The target is fructose-6-phosphate aldolase.

Target sequence: MYIIKVKGKAKIPDYIQLRDEQFVLIAYFRADRPLKDLHRYGLEGKEEPLAAVIASLAFGKLQKLEV

Starting nanobody, numbered sequentially along its chain: QVQLVESGGGLVQPGGSLRLSCAASGFTFSRSFMNWVRQPPGKGLEWVSGITGLTGSETYADSVEGRFTIIRDNDKKMVYLQMTSLKTEDTAVYYCAKDNISDFGIIPPVRKKNSEGQGTQVTVSS

The two are predicted to dock like this:
């Protein structure tokens, strides 16, 4: 699974994209809010490590998500 | 009936420049997230660049950052990839791809058919 942090503009906040191994978008959510239904993404119980990764991500770069 | 048609590929020397075009139809283009992905010979897909709909926020793979620019033209329903300082490693078939996302940022629970074009060949050779 890949993750990318997208810089917001004006009144639009920063967002997170999650992408599968073929780069298809599977989740799109605000970087400053928890992703809901983590079990859908195989991330159950990973709320805190995911939030830490998101806080430290550089903008605009596709990265492998390992939590 | 989403249609994406890539063009502008060709043979160029290392250090050269090329602009790829993607003509889009059959969907609300201005709100769609658009991407370039590529497939090098005998290798899997590699994501190259993306651009969001309303904000036009651009994203790039590390391998192309500073050399490639993604551009959208909502009036013409076109997305472009401006490539400079081309390397032999950039040799690939380049695909334009549309993300499946609603106007409210909701992703459908089931992956929909075909959100990419037929591709255009870029060959960088000395």
């Amino acid at each position: 699974m890949y993750i990318i942090k997208v810089k917001g503009k004006a009144k639009i906040p920063d967002y997170i994209q999650l992408r599968d191994e073929q780069f298809v978008l599977i989740a799109y959510f605000r970087a400053d809010r928890p992703l809901k239904d983590l079990h859908r993404y195989g991330l159950e119980g990973k709320e805190e490590p995911l939030a830490a990764v998101i806080a430290s991500l550089a903008f605009g770069k596709l990265q492998k998500l390992e939590v | 009936q989403v249609q994406l048609v890539e063009s502008g590929g060709g043979l160029v020397q290392p250090g050269g420049s090329l602009r790829l075009s993607c003509a889009a139809s059959g969907f609300t283009f201005s709100r769609s997230f658009m991407n370039w992905v590529r497939q090098p010979p005998g290798k899997g897909l590699e994501w190259v660049s993306g651009i969001t709909g309303l904000t036009g926020s651009e994203t790039y793979a590390d391998s192309v950052e500073g050399r490639f620019t993604i551009i959208r033209d909502n009036d013409k329903k076109m997305v472009y990839l401006q490539m400079t300082s081309l390397k032999t490693e950039d040799t690939a078939v380049y695909y334009c791809a549309k993300d499946n996302i609603s106007d409210f940022g909701i992703i459908p629970p089931v992956r929909k058919k075909n959100s990419e074009g037929q591709g255009t060949q870029v060959t960088v050779s000395s």

Nothing here is measured: every structure and every outcome is a computed prediction.

## Trial 1: Position 99

Q: The binder's Asp99 forms a salt bridge with target Arg19 and rests against target Leu25. Is predicted binding weaker or stronger with Asp99→Ala?

A: Far weaker, so the starting design remains the reference, the best design so far. The variant cannot be placed reliably on the target. Alanine has no charge to pair with Arg19, which probably costs the binder an anchor.

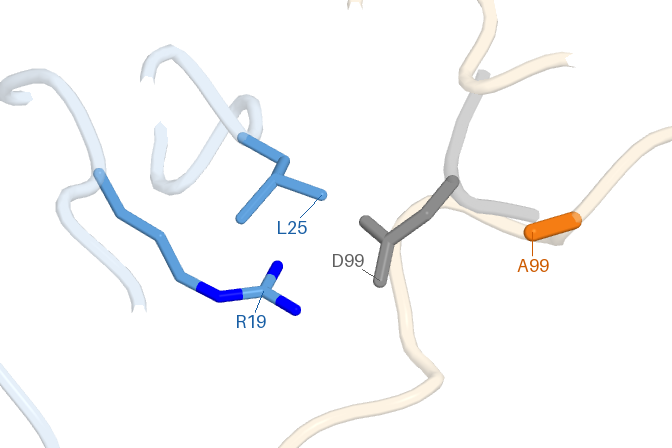
Asp99→Ala beside target Arg19 and Leu25, with the old side chain in gray, the new one in orange and target residues in blue. The close-ups each come from a single predicted structure, whose polar contacts are dashed; a bond that most other predictions lack is treated as absent in the text.

## Trial 2: Position 113

Q: The binder's Lys113 has no lasting contact with the target. Does Lys113→Arg give the target a stronger partner than the reference?

A: No, an equivalent one is predicted, and the swap is not kept. Arginine only grazes target Val24, so keeping the positive charge at this peripheral spot seems to change little.

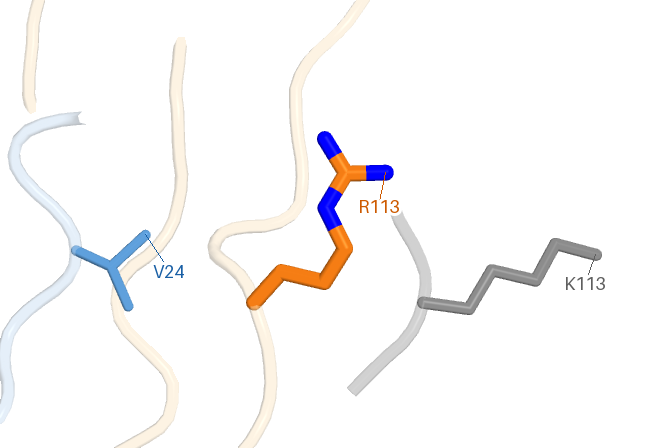
Lys113→Arg near target Val24, with the old binder laid onto the new pose.

## Trial 3: Position 111

Q: The binder's Arg111 makes a salt bridge with Asp20 on a target strand. Is Arg111→Ile a help, a hindrance, or neither?

A: A major hindrance to predicted binding, and the reference stands. No dependable pose emerges. A short hydrocarbon side chain cannot pair with aspartate, which suggests that this salt bridge is another anchor.

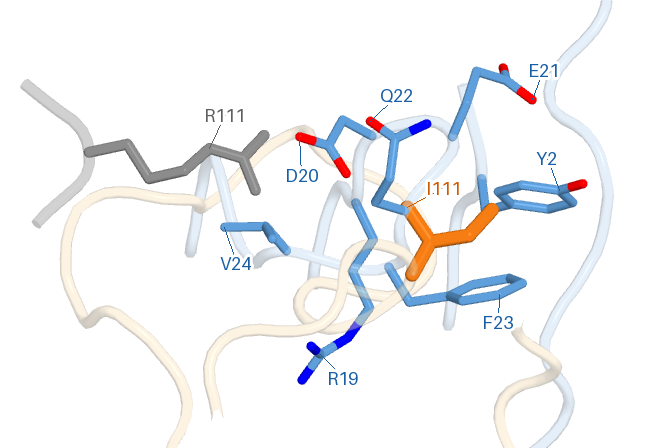
Arg111→Ile laid onto the earlier design's pose, near target Asp20 and neighbours including Arg19, Glu21 and Val24.

## Trial 4: Positions 107 and 114

Q: The binder's Ile107 lies against target Leu25, Ile26 and Ala27, while its Asn114 makes no stable contact. Could Ile107→Val with Asn114→Trp give a tighter hold?

A: Yes, the modelled hold is tighter, and this variant becomes the reference. Val107 keeps the old contacts and adds target Tyr28. Trp114 hydrogen-bonds to the backbone of target Gln22 and covers target Phe23 and Val24. A large ring plausibly suits that hydrophobic loop, though neither swap can be credited separately.

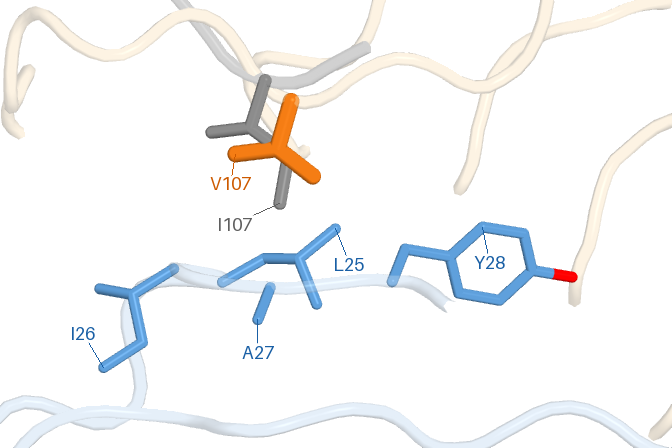
Ile107→Val against target Leu25, Ile26, Ala27 and Tyr28.

## Trial 5: Position 113

Q: The binder's Lys113, now next to Trp114, still has no settled target partner. Is Lys113→Arg a favourable change in this setting?

A: No, it is computed to be unfavourable, and lysine stays. Arginine finds no partner either. Elsewhere, binder Phe33 gains contact with target Leu25, while binder Val107 loses target Tyr28. These shifts do not clearly explain the result, but a swap that is neutral in one design can evidently carry a cost in another.

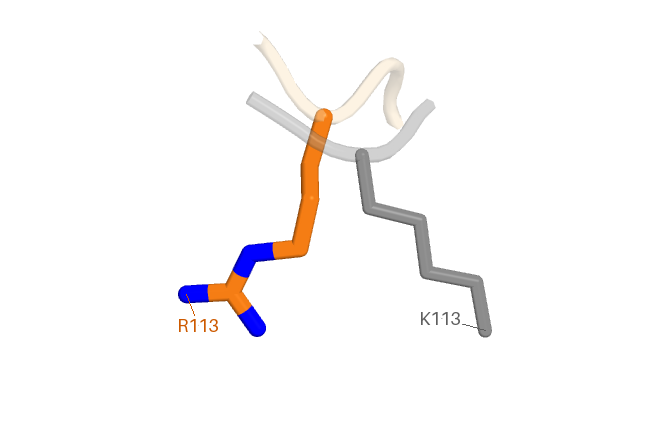
Lys113→Arg, with no target residue close enough to be drawn.

## Trial 6: Position 33

Q: The binder's Phe33 leans on target Tyr28. Is the binder weaker or stronger with Phe33→Met?

A: Neither, according to the prediction, so the reference is unchanged. The flexible methionine keeps Tyr28 and also reaches target Gln17, but binder Trp114 loses target Val24. The gain and the loss may offset each other.

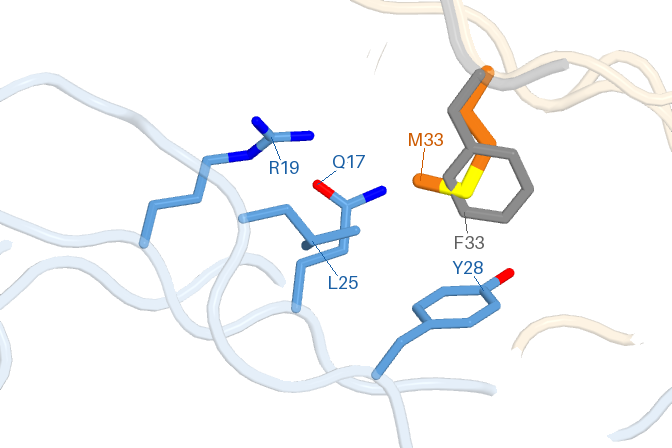
Phe33→Met among target Gln17, Arg19, Leu25 and Tyr28.

## Trial 7: Positions 107 and 111

Q: The binder's Val107 sits along target Leu25 to Tyr28, and its Arg111 pairs with target Asp20 and touches Ile26. Do Val107→Lys and Arg111→Trp make a stronger partner for the target?

A: No, a much weaker one is expected, and both are dropped. The binder has no well-defined position on the target. One swap brings a charge to a largely hydrophobic patch and the other removes a salt bridge, so either could be responsible.

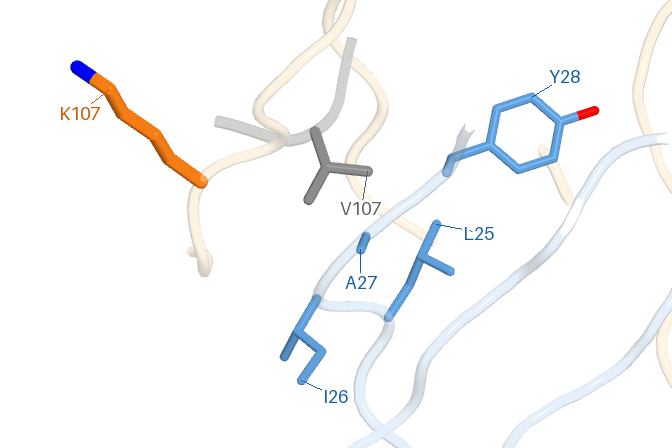
Val107→Lys laid onto the earlier design's pose, beside target Leu25, Ile26, Ala27 and Tyr28.

## Trial 8: Position 104

Q: The binder's Phe104 does not consistently touch the target. What is the verdict on Phe104→Tyr: a help, a hindrance, or neither?

A: A help to predicted binding, and Tyr104 joins the reference. Tyrosine has no consistent target partner either, so the contacts do not explain the gain. Its hydroxyl might suit an exposed position or influence the shape of the binder's loop.

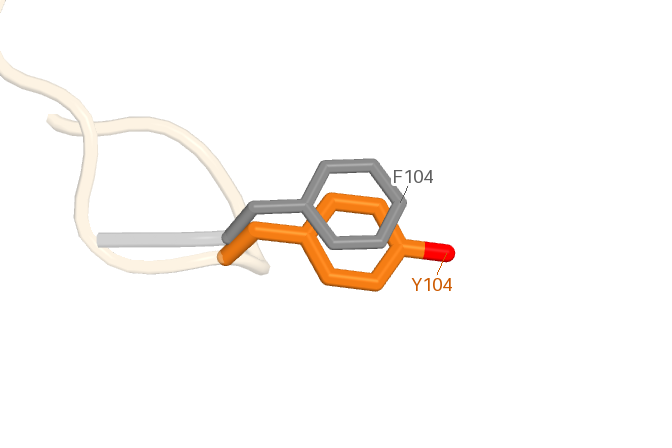
Phe104→Tyr, with no target residue near enough to be shown.

## Trial 9: Positions 59 and 107

Q: The binder's Thr59 touches target Ile4 and Gly60, and its Val107 lines target Leu25 to Tyr28. Could Thr59→Ser with Val107→Trp tighten the hold?

A: No, the computed hold is looser, and the pair is set aside. Ser59 retains only Gly60, and Trp107 makes no lasting contact. Binder Ile101 loses target Tyr28 and binder Lys113 loses a contact it has in the reference with target Val24, though binder Phe33 gains target Leu25. Tryptophan may be too bulky for this site, but the trial does not separate the swaps.

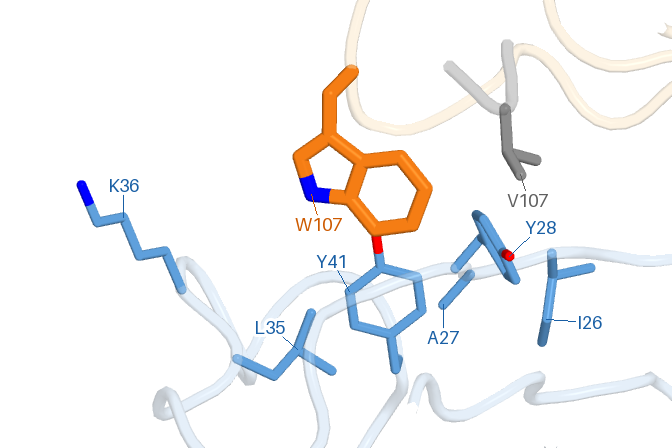
Val107→Trp near target Ile26, Ala27, Tyr28, Leu35, Lys36 and Tyr41, with the old binder laid onto the new pose.

## Trial 10: Positions 33 and 52

Q: The binder's Phe33 rests on target Tyr28, while its Thr52 just brushes target Val6 and Gln17. Is Phe33→Met with Thr52→Val a favourable change?

A: Yes, it is predicted to be favourable, and both enter the reference. Met33 meets target Gln17, Leu25 and Tyr28, Val52 settles against target Val6, and binder Asn35 gains a hydrogen bond to target Arg19. Valine replaces threonine's hydroxyl with a methyl, which should suit a hydrophobic neighbour. Since Met33 alone is neutral in an earlier reference, the gain may come from Val52 or from the combination.

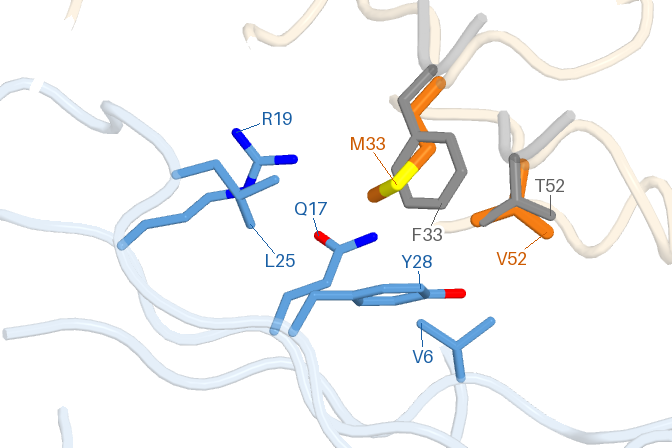
Phe33→Met and Thr52→Val with target Val6, Gln17, Arg19, Leu25 and Tyr28.

## Trial 11: Positions 55 and 107

Q: The binder's Thr55 lies against Lys9 and Ile12 in a target loop, and its Val107 against target Leu25 to Tyr28. Weaker or stronger: the binder with Thr55→Asn and Val107→Lys?

A: Much weaker in the prediction, so neither is kept. Asn55 preserves the loop contacts, but Lys107 leaves its patch and only skims target Tyr41. Binder Met33 loses target Gln17 and Leu25, and binder Asn35 loses its bond to target Arg19. Lysine is the likelier cause, since a charge is costly to bury, although it is not tested alone.

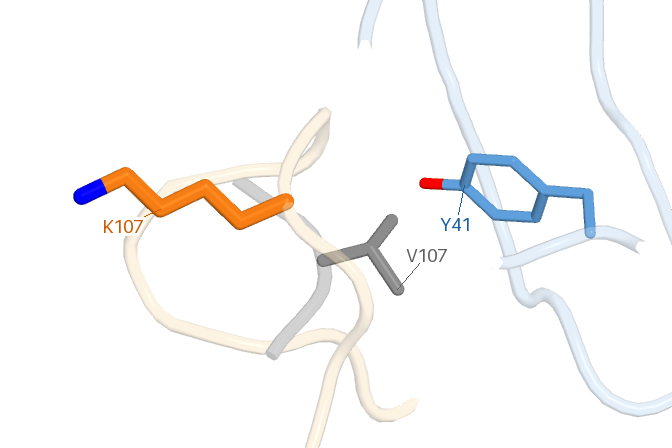
Val107→Lys near target Tyr41, with the old binder laid onto the new pose.

## Trial 12: Positions 54 and 99

Q: The binder's Leu54 touches target Ile12, and its Asp99 pairs with target Arg19 while contacting Leu25. Do Leu54→Val and Asp99→Leu offer the target a stronger partner?

A: No, a far weaker one is predicted, and the reference holds. No trustworthy pose is found. Leucine roughly matches aspartate in size but lacks its charge, so, as in trial 1, the missing salt bridge is the probable cause. The shorter Val54 may also contribute.

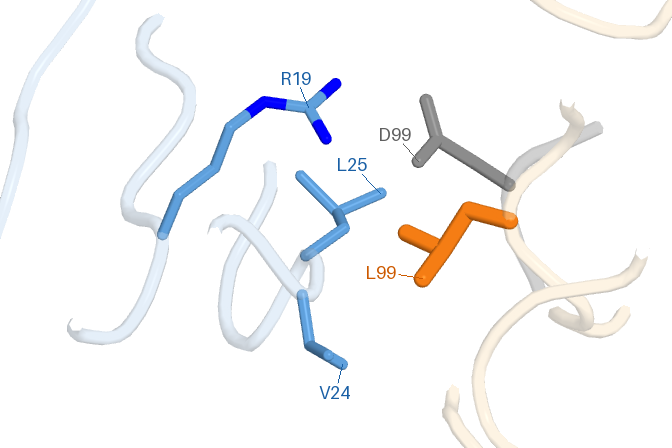
Asp99→Leu laid onto the earlier design's pose, beside target Arg19, Val24 and Leu25.

## Trial 13: Position 101

Q: The binder's Ile101 nestles against target Leu25 and Tyr28. Does Ile101→Phe help, hinder, or do neither?

A: It greatly hinders modelled binding, and isoleucine stays. Phenylalanine holds on to neither residue, and binder Met33 loses target Gln17. Both side chains are hydrophobic, so the trouble is probably the size and shape of the rigid ring.

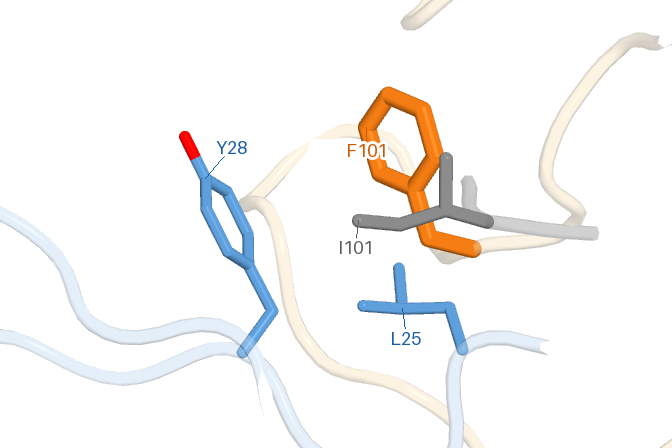
Ile101→Phe beside target Leu25 and Tyr28.

## Trial 14: Position 101

Q: With the binder's Ile101 still against target Leu25 and Tyr28, could Ile101→Val give a tighter hold?

A: No, the predicted hold stays similar, and the reference keeps isoleucine. Valine retains Leu25 but no longer reaches Tyr28. This site appears to tolerate a slightly smaller branched side chain much better than an aromatic one.

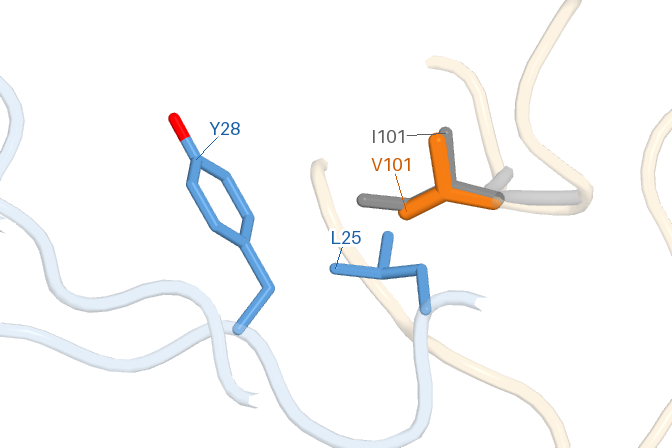
Ile101→Val beside target Leu25 and Tyr28.

## Trial 15: Position 109

Q: The backbone of the binder's Pro109 accepts a hydrogen bond from Arg40 on a target helix. Is Pro109→Asp favourable for binding?

A: No, the prediction is unfavourable, and proline remains. Aspartate might seem a natural partner for arginine, yet it forms no stable target contact. Binder Val107 also loses target Tyr28, and binder Trp114 loses target Val24. Proline's rigidity probably helps hold the loop in a shape that supports these contacts.

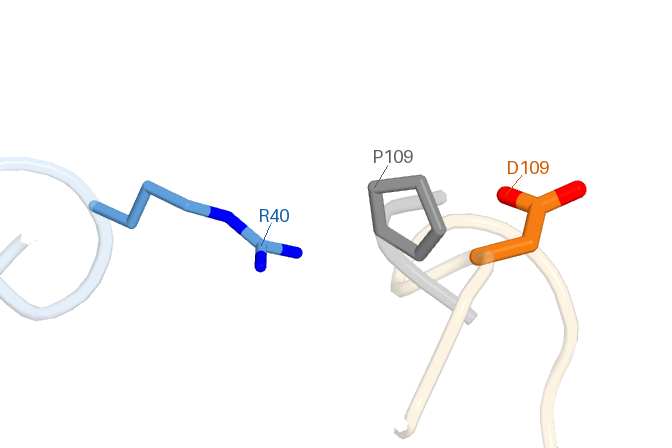
Pro109→Asp near target Arg40.

## Trial 16: Positions 57 and 105

Q: The binder's Ser57 hydrogen-bonds to the backbone of target Lys7, and its Gly105 lightly touches target Tyr28. Is binding weaker or stronger with Ser57→Leu and Gly105→Asp?

A: Far weaker, as computed, and both are discarded. The variant's placement on the target is uncertain. Leucine adds bulk and cannot make serine's hydrogen bond, while aspartate adds charge and restricts the backbone. Either change, or both, could account for the loss.

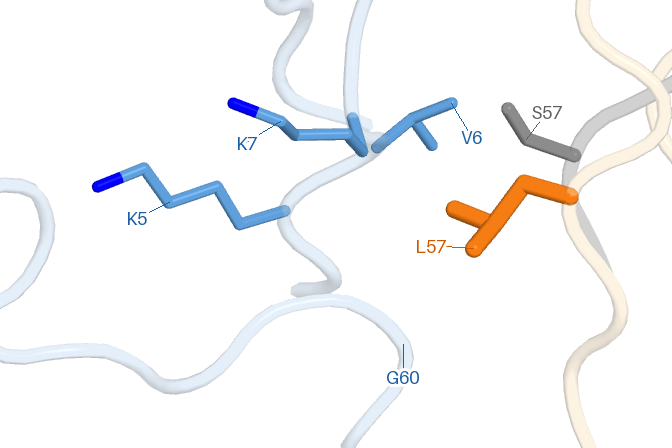
Ser57→Leu near target Lys5, Val6, Lys7 and Gly60.

## Trial 17: Position 59

Q: The binder's Thr59 contacts target Ile4 and Gly60. Does Thr59→Ser on its own give the target a stronger partner than the reference?

A: Yes, a stronger partner is predicted, and it becomes the reference. Serine keeps Gly60 and gives up Ile4, while binder Tyr60 gains a backbone-to-backbone hydrogen bond with target Leu62. Removing a methyl may let the backbones draw closer. This also points to Trp107 as the likely problem in trial 9, although the reference differs.

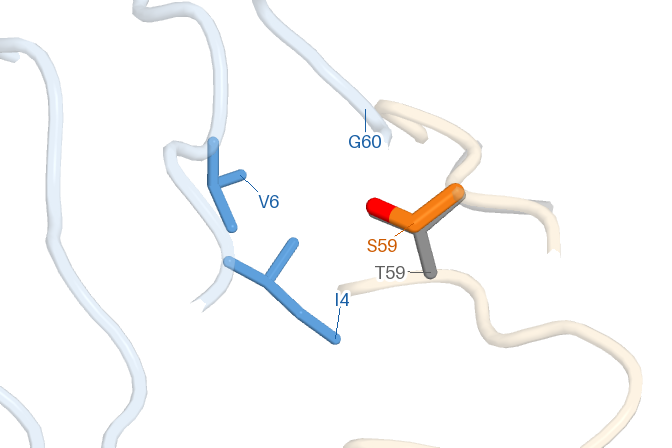
Thr59→Ser beside target Ile4, Val6 and Gly60.

## The resulting design

The best design overall comes from trial 17 and is predicted to bind far better than the start. It carries Phe33→Met, Thr52→Val, Thr59→Ser, Phe104→Tyr, Ile107→Val and Asn114→Trp.

Final sequence: QVQLVESGGGLVQPGGSLRLSCAASGFTFSRSMMNWVRQPPGKGLEWVSGIVGLTGSESYADSVEGRFTIIRDNDKKMVYLQMTSLKTEDTAVYYCAKDNISDYGIVPPVRKKWSEGQGTQVTVSS

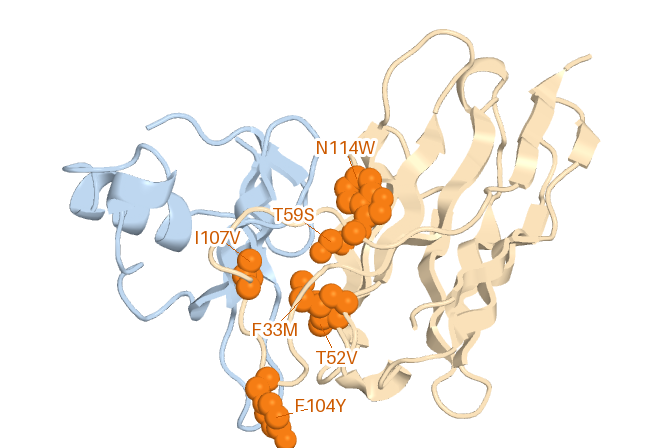
The whole final complex, with the target in pale blue, the binder in pale orange and side chains that differ from the start as orange spheres.

## What this target wants from a binder

The predictions favour charged anchors beside a closely fitted hydrophobic patch. Binder Asp99 pairs with target Arg19, and binder Arg111 with target Asp20. The target stretch from Leu25 to Tyr28 suits moderately sized nonpolar side chains: Met33, Val107, and isoleucine or valine at binder position 101. There is room for the larger Trp114 over target Phe23 and Val24, while binder Val52 suits target Val6.

They also favour small polar residues where the binder meets the target's backbone, with Ser57 bonding to target Lys7, and Ser59 apparently letting binder Tyr60 pair with target Gly60 and Leu62. In the binder's long loop they prefer Pro109 and, for reasons the contacts leave open, Tyr104. Binder Trp47, against target Ile4, Phe23 and Leu62, and binder Glu65, paired with target Lys61, belong to the modelled interface but are never varied.

The predictions argue against removing either anchor's charge, placing bulky rings at 101 or 107, putting lysine at 107 or aspartate at 109, combining Leu57 with Asp105, or setting Arg113 beside Trp114. The advice on positions 52, 57, 105, 107 and 114, and the preference for Met33, rests on paired swaps and is less certain.